Side-chain swaps in a nanobody against anthranilate synthase component II

The target was anthranilate synthase component II: MHGSGRTVIIDFNDSFTYNIFELLRTTGCRDISIQPISSLDVQQFEIPDRIILSPGPGLPDEYPEAFRLLDRLLNLSKPVPVLGICLGHQLICSYFGAGLYNLDSVVHGQPCLISKKADDSLFHGMPESFTVGLYHSWAVVKPLPQTLRITAESKNGIIMAAAHENLPVWGIQFHPESFISEYGEQLLTNFINL

The starting nanobody, numbered sequentially along the chain rather than by an antibody scheme: QVQLQESGGGLVQAGGSLRLSCAASGRTDSLNAMGWFRQAPGKEREFVAAILIYGGSTKYVDSVKGRFTISRDNSKNTVYLEMNSLKPEDTAVYYCGAIKLLLGGEFPEGDFDYWGQGTQVTVSS

Computed backbone of the complex, before any changes:
Amino acid sequence: MHGSGRTVIIDFNDSFTYNIFELLRTTGCRDISIQPISSLDVQQFEIPDRIILSPGPGLPDEYPEAFRLLDRLLNLSKPVPVLGICLGHQLICSYFGAGLYNLDSVVHGQPCLISKKADDSLFHGMPESFTVGLYHSWAVVKPLPQTLRITAESKNGIIMAAAHENLPVWGIQFHPESFISEYGEQLLTNFINL
Amino acid sequence: QVQLQESGGGLVQAGGSLRLSCAASGRTDSLNAMGWFRQAPGKEREFVAAILIYGGSTKYVDSVKGRFTISRDNSKNTVYLEMNSLKPEDTAVYYCGAIKLLLGGEFPEGDFDYWGQGTQVTVSS
């Protein structure tokens, strides 16, 4: 039963959240809800089949509720699959002990060619390189903690995607929901079916 | 905005044990990691152990592996350092540190944002 189950988008008050929601609907997902971070009660949060951490303003340390949610979901006997987008990617990487650094200039609405750096199920059926939209001023520092692997990079070596070695956790720095990004629907379809 | 208070230091004979505590207060829910450093007289401060507040990953300096254990009490915003098989060379002031976000380095090599006042550990032969 691919694409079945309940998907929750954790909304970090981001203008792109509804674009993510709409793109998910094209994948055949039927049970999608949006949970604002500002009203999240981690202890009472009903366990979904998967979650998406949206883009958003600021840095991971501004959202302690997100770390508590990850801690709860990833320590279950059957960990909940997680995809983090932009801020969400940085939250995941920070949760596992990665550092962040500020880019020399803000990237807003810029197309960027990225290349896969590892075989990973999130990129199944996607080409070795493709163009994505970037909207960020911070990036994850290399090297990653040993629990994470780099799965995609820009030509300049900026980490664009990471996956956990053992847990069902993926992060992408780019915006699959942006009109600039190629293969956004395929990427989300892959996540939903993992 | 975060205050750290160490306790549990003291005088102990070689081979003995101590447990250090570091209580955090203030805006503690934004902390990513806490850890312990130590400084012996006339020496540079050195890393001892650290723990991620979430996920619980730990790291130790080689000289304390197998003897020291860092742990966290989720309900009390407190980090502990269990020190066993103590040696005279473990004599130092032990400082608790905390970090909101790792910048520019990997765990635990980032700069810590907050520091406690330190607690003296003296191991007599």

Every structure and effect on binding described here was predicted by a computer model, not measured.

The first mutant combined Y54S in the binder's CDR2 with L101F in CDR3, and its predicted binding was far weaker. Y54 had rested against target helix residues F67, R68, D71 and Y95, while L101 had fitted against target L59, P60, D61 and L100. After the swaps the model could not place the nanobody reliably. Removing a ring from one patch and forcing one into the other could each have done harm. The starting design remained the running best.

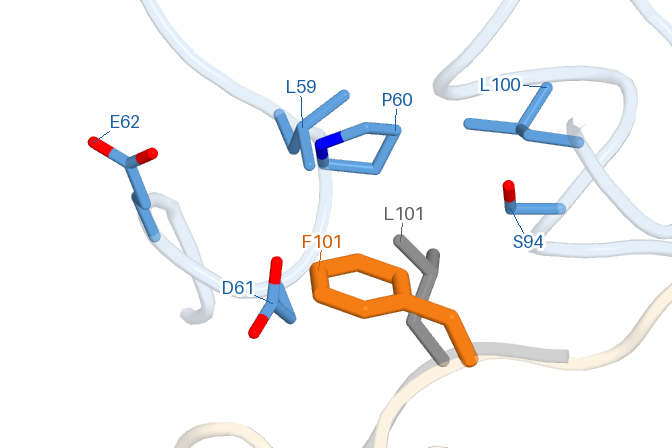
L101F overlaid on the earlier design's pose near target L59, P60, D61 and L100, with the old side chain gray, the new one orange and target residues blue. Dashes in these pictures mark polar contacts in a single prediction; the discussion ignores those that don't recur across predictions.

Next came L52N in CDR2 with F107Y in CDR3, which together raised predicted affinity. Binder L52 had lain against target F96 and G97; the asparagine kept only G97, and residue 107 no longer held its own contact with G97. Nearby, binder G55 gained a backbone hydrogen bond to target Y95, binder L102 shifted from target G97 to G99, and Y54 let go of target R68. The new hydrogen bond suggests that CDR2 settled better against the helix end, though neither swap can be credited alone. Both were carried forward in the new running best.

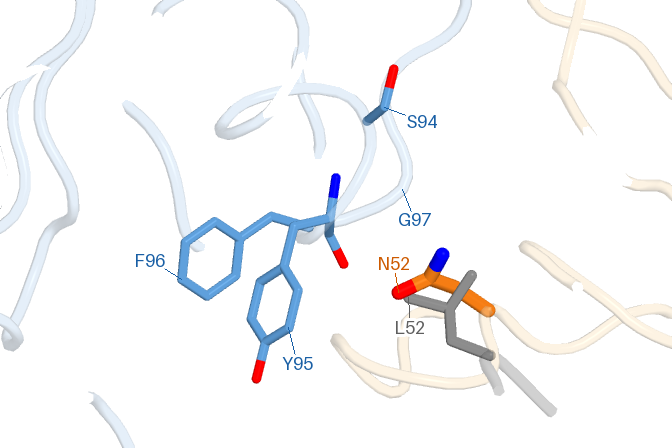
L52N beside target S94, Y95, F96 and G97.

N32P, in CDR1, was predicted to destabilize the complex severely. The binder's asparagine had made a hydrogen bond to the backbone of target S94, and with proline there was no dependable docked structure. Proline cannot donate a hydrogen bond and also restricts the backbone, so it may have both removed an anchor and bent the loop.

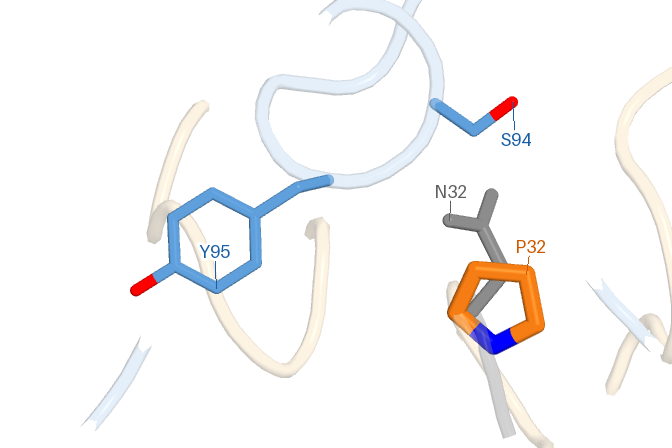
N32P next to target S94 and Y95.

With L102F in CDR3, predicted affinity fell steeply. The binder's leucine had sat against target G99 while its backbone hydrogen-bonded to that of target L100. The phenylalanine mutant could not be positioned with any certainty. A side chain lying against glycine is close to the target's main chain, and a rigid ring probably needed more room than that allowed.

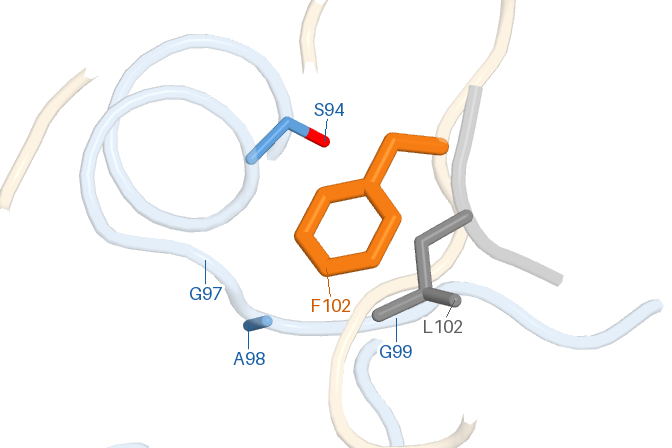
L102F superposed on the earlier design's pose, near target G97, A98 and G99.

Y54N on its own underperformed badly in silico. Where the binder's tyrosine had reached target F67, D71 and Y95, asparagine reached only Y95. The backbone bond from binder G55 to Y95 disappeared too, and binder R27 came close to the like-charged target R68. This partly aromatic patch seems to need a large ring, which may also steady the neighbouring backbone.

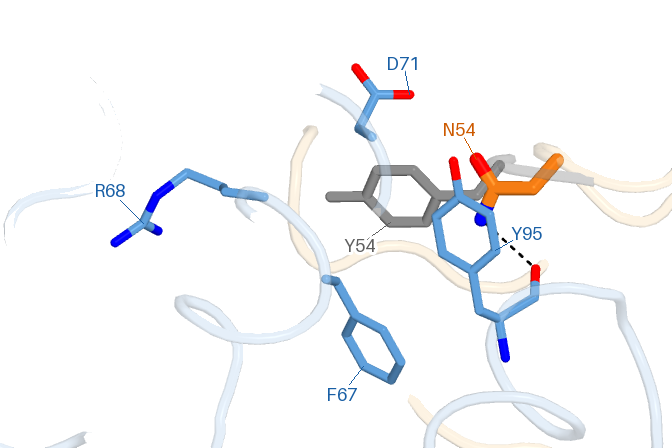
Y54N facing target F67, R68, D71 and Y95.

The CDR1 swap D29E left predicted binding essentially unchanged. In the running best, binder D29 touched target P64 and formed a salt bridge with target R68; glutamate kept the first contact and lost the second. That salt bridge therefore appeared to contribute little, as is common for exposed charge pairs. The aspartate stayed.

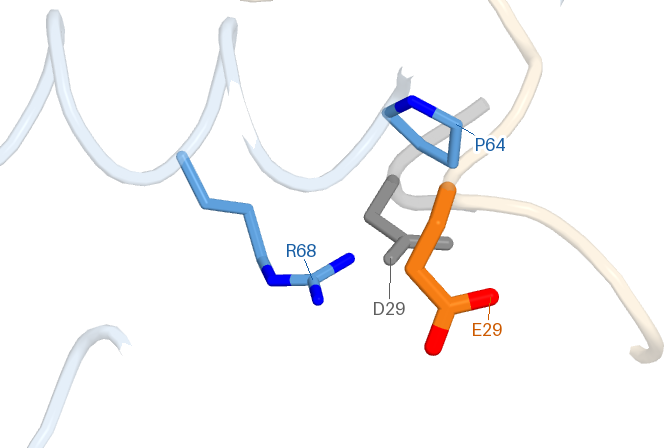
D29E near target P64 and R68.

Pairing N52T with L101I in the binder gave a much lower predicted affinity. Threonine only grazed target residues S94 to G97, whereas asparagine had sat firmly against G97. Isoleucine met the same target residues as leucine, L59, P60 and D61. Binder G55 lost its bond to target Y95, and new contacts did not compensate: binder Y54 with target R68, a hydrogen bond from binder S57 to the target F96 backbone, and a salt bridge from binder K76 to target D71. The changes point toward a disturbed CDR2, but both new residues branch close to the backbone and either could have fitted poorly.

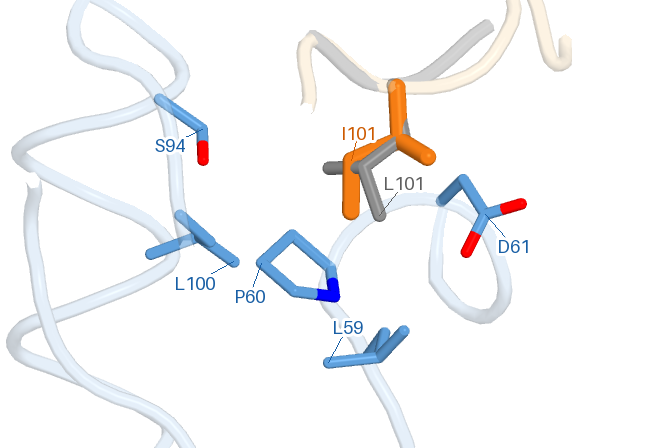
L101I against target L59, P60, D61 and L100.

When N52A was made alone, predicted binding was weaker. The binder's alanine scarcely reached target G97, although binder S57 again picked up a hydrogen bond to the backbone of target F96. A methyl group was probably too short to fill the space that asparagine occupied.

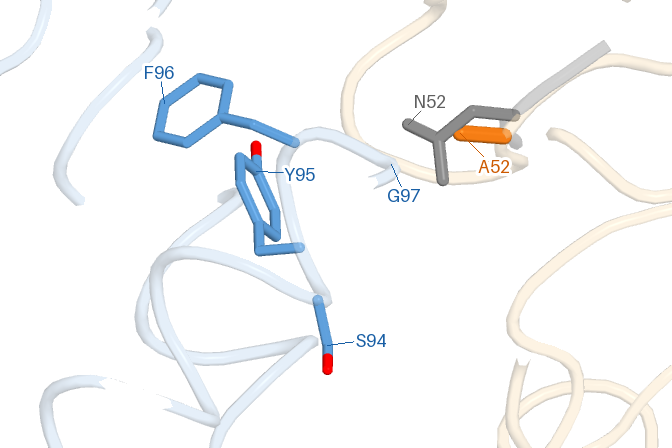
N52A beside target S94, Y95, F96 and G97.

N52Y, at the same binder position, sent predicted affinity sharply down. The tyrosine spread over target S94, Y95, F96 and G97 and hydrogen-bonded to the S94 backbone, while binder N32 lost its own bond there. Binder K76 also paired with target D71, and binder L103 touched target L100. A broader footprint was evidently no advantage, perhaps because the ring displaced N32. Taken with alanine, this suggested that position 52 suits a side chain of moderate size.

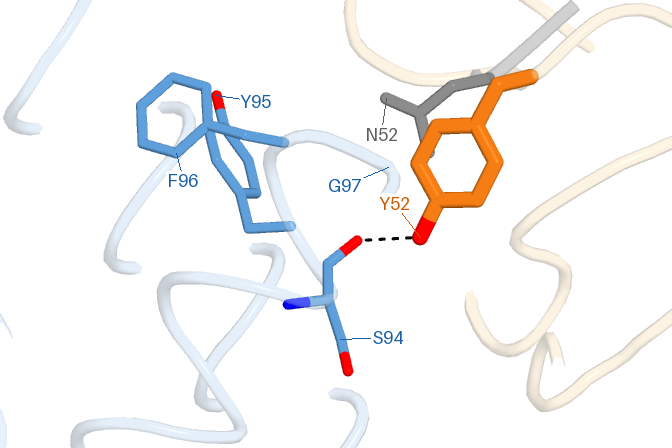
N52Y alongside target S94, Y95, F96 and G97.

The CDR2 double mutant Y54F and G55D was predicted to be strongly destabilizing for the complex. No trustworthy binding mode emerged to replace the contacts of Y54 with target F67, D71 and Y95, or the backbone bond from G55 to Y95. Phenylalanine lacks the tyrosine hydroxyl, while aspartate adds charge and removes glycine's backbone freedom. Either change might have been responsible.

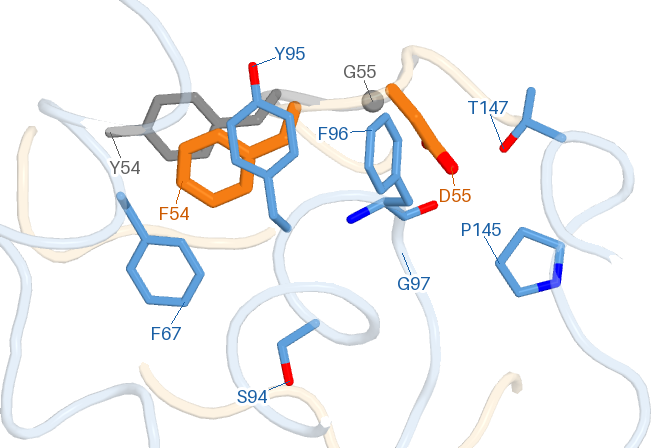
Y54F and G55D laid onto the earlier design's pose, near target F67, Y95, F96 and P145.

I99L, in the binder's CDR3, outperformed the running best in silico. Neither isoleucine nor leucine made lasting contact with the target, so the contacts do not explain the gain. Moving the side-chain branch away from the backbone may have helped the loop hold its bound shape. The swap was kept, and this mutant became the running best.

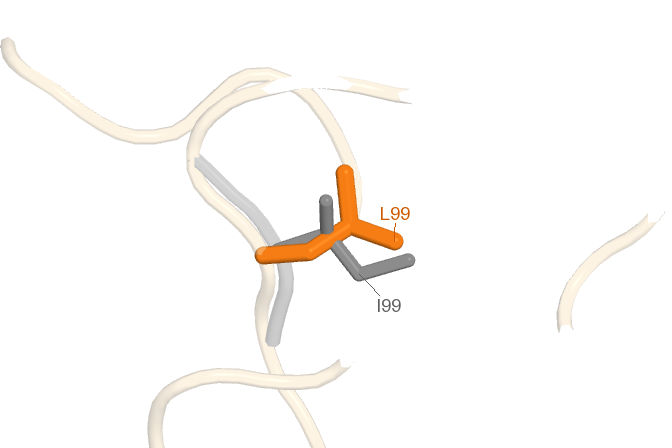
I99L, with no target residue close enough to be drawn.

Predicted affinity was lower with A33I in CDR1. This binder position also stayed off the target before and after the swap, yet its surroundings changed. Binder N32 and G55 lost their hydrogen bonds to target S94 and Y95, and binder N52 left target G97. Binder Y54 and K100 gained contacts with target R68 and D61 respectively, without making up the loss. The extra bulk probably nudged the loops out of position from within the nanobody.

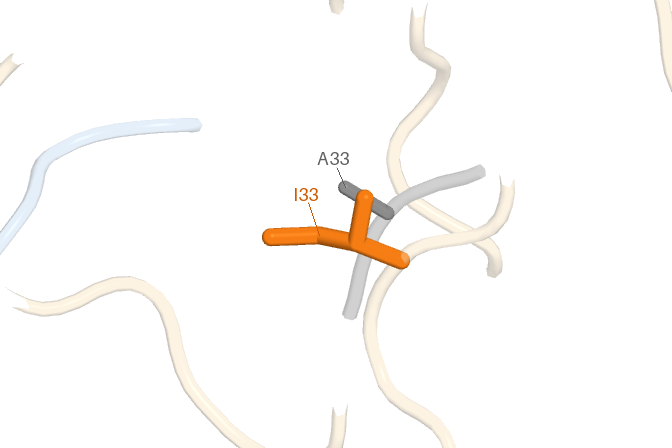
A33I, with no target residue near enough to show.

S57Q in CDR2 together with L103P in CDR3 made predicted binding much weaker. Binder S57 had only brushed target F96, G97 and P145, while binder L103 had leaned on target W138, and the mutant's placement was too uncertain to interpret. Proline would give up much of that hydrophobic surface and constrain the chain between two residues that bond to the target backbone. That makes it a plausible cause, though glutamine may have added crowding.

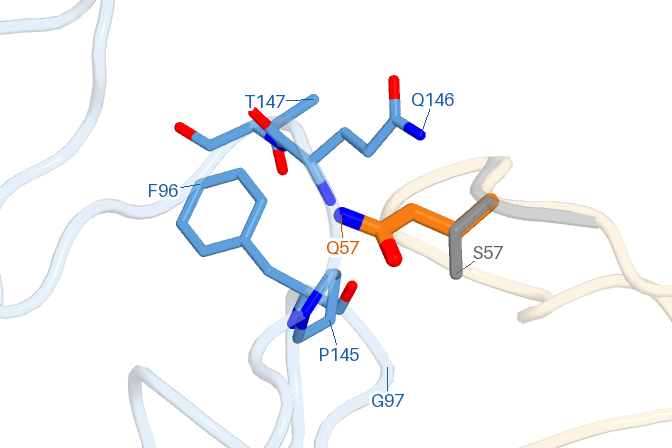
S57Q overlaid on the earlier design's pose, near target F96, G97 and P145.

Replacing two binder glycines, as G55Q and G104A, brought a large fall in predicted affinity. G55 had been hydrogen-bonded backbone to backbone with target Y95, and G104 likewise with target L100. The model found no convincing arrangement for the mutant. Such close approaches may leave little room for a side chain or need backbone angles that favor glycine, but the two swaps could not be separated.

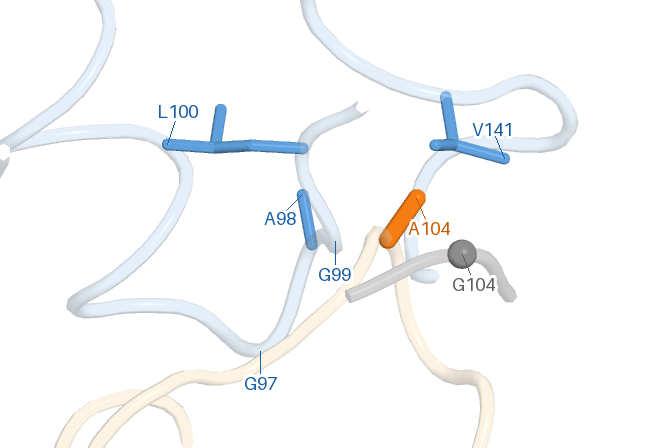
G104A superposed on the earlier design's pose, near target G99, L100 and V141.

Y54F with L102T also fell far short of the running best in silico. The binder's Y54 had covered target F67, D71 and Y95, and its L102 had touched G99 and bonded to the L100 backbone of the target; the mutant did not dock with confidence. Threonine is shorter and more polar than leucine and may have loosened CDR3. Both mutants containing Y54F fared poorly, which hints that the hydroxyl mattered, but each carried a second swap.

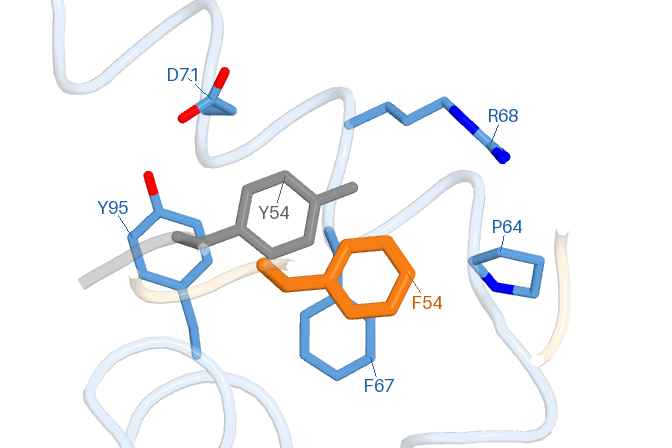
Y54F facing target F67, R68, D71 and Y95.

The best design overall carried L52N, I99L and F107Y. Its interface was modelled with confidence, and its predicted binding was far stronger than that of the starting nanobody.

Final sequence: QVQLQESGGGLVQAGGSLRLSCAASGRTDSLNAMGWFRQAPGKEREFVAAINIYGGSTKYVDSVKGRFTISRDNSKNTVYLEMNSLKPEDTAVYYCGALKLLLGGEYPEGDFDYWGQGTQVTVSS

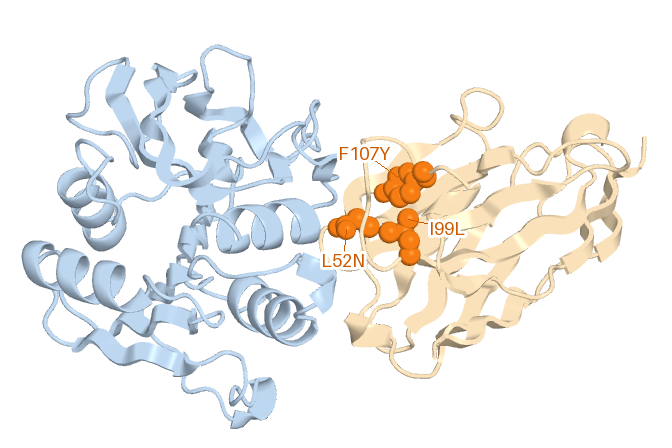
The whole final complex, with the target pale blue, the binder pale orange and the side chains that differ from the start as orange spheres.

For this target, the predictions favor a binder that hydrogen-bonds to exposed backbone and covers the surfaces on either side with well-sized side chains. Binder N32 and G55 bonded to the helix end at target S94 and Y95, and the backbones of binder L102 and G104 paired with target L100. Around them, the favored choices were tyrosine at binder position 54 for target F67, D71 and Y95, a mid-sized asparagine at 52 against target G97, and leucines at 101, 102 and 103 for target L59 to D61, G99 and W138 respectively. Behind the interface, the model preferred leucine at binder 99 and alanine at 33, while either acidic residue served at 29.

The predictions argue against proline at binder 32, a small polar residue at 54, a ring at 52 or 102, and either alanine at 52 or added bulk at 33. They also favor keeping the binder's glycines at 55 and 104 and its leucines at 101 and 103, although those were changed only in double mutants. Extra contacts did not pay off in the model when they came at the cost of the hydrogen bonds to the target's backbone.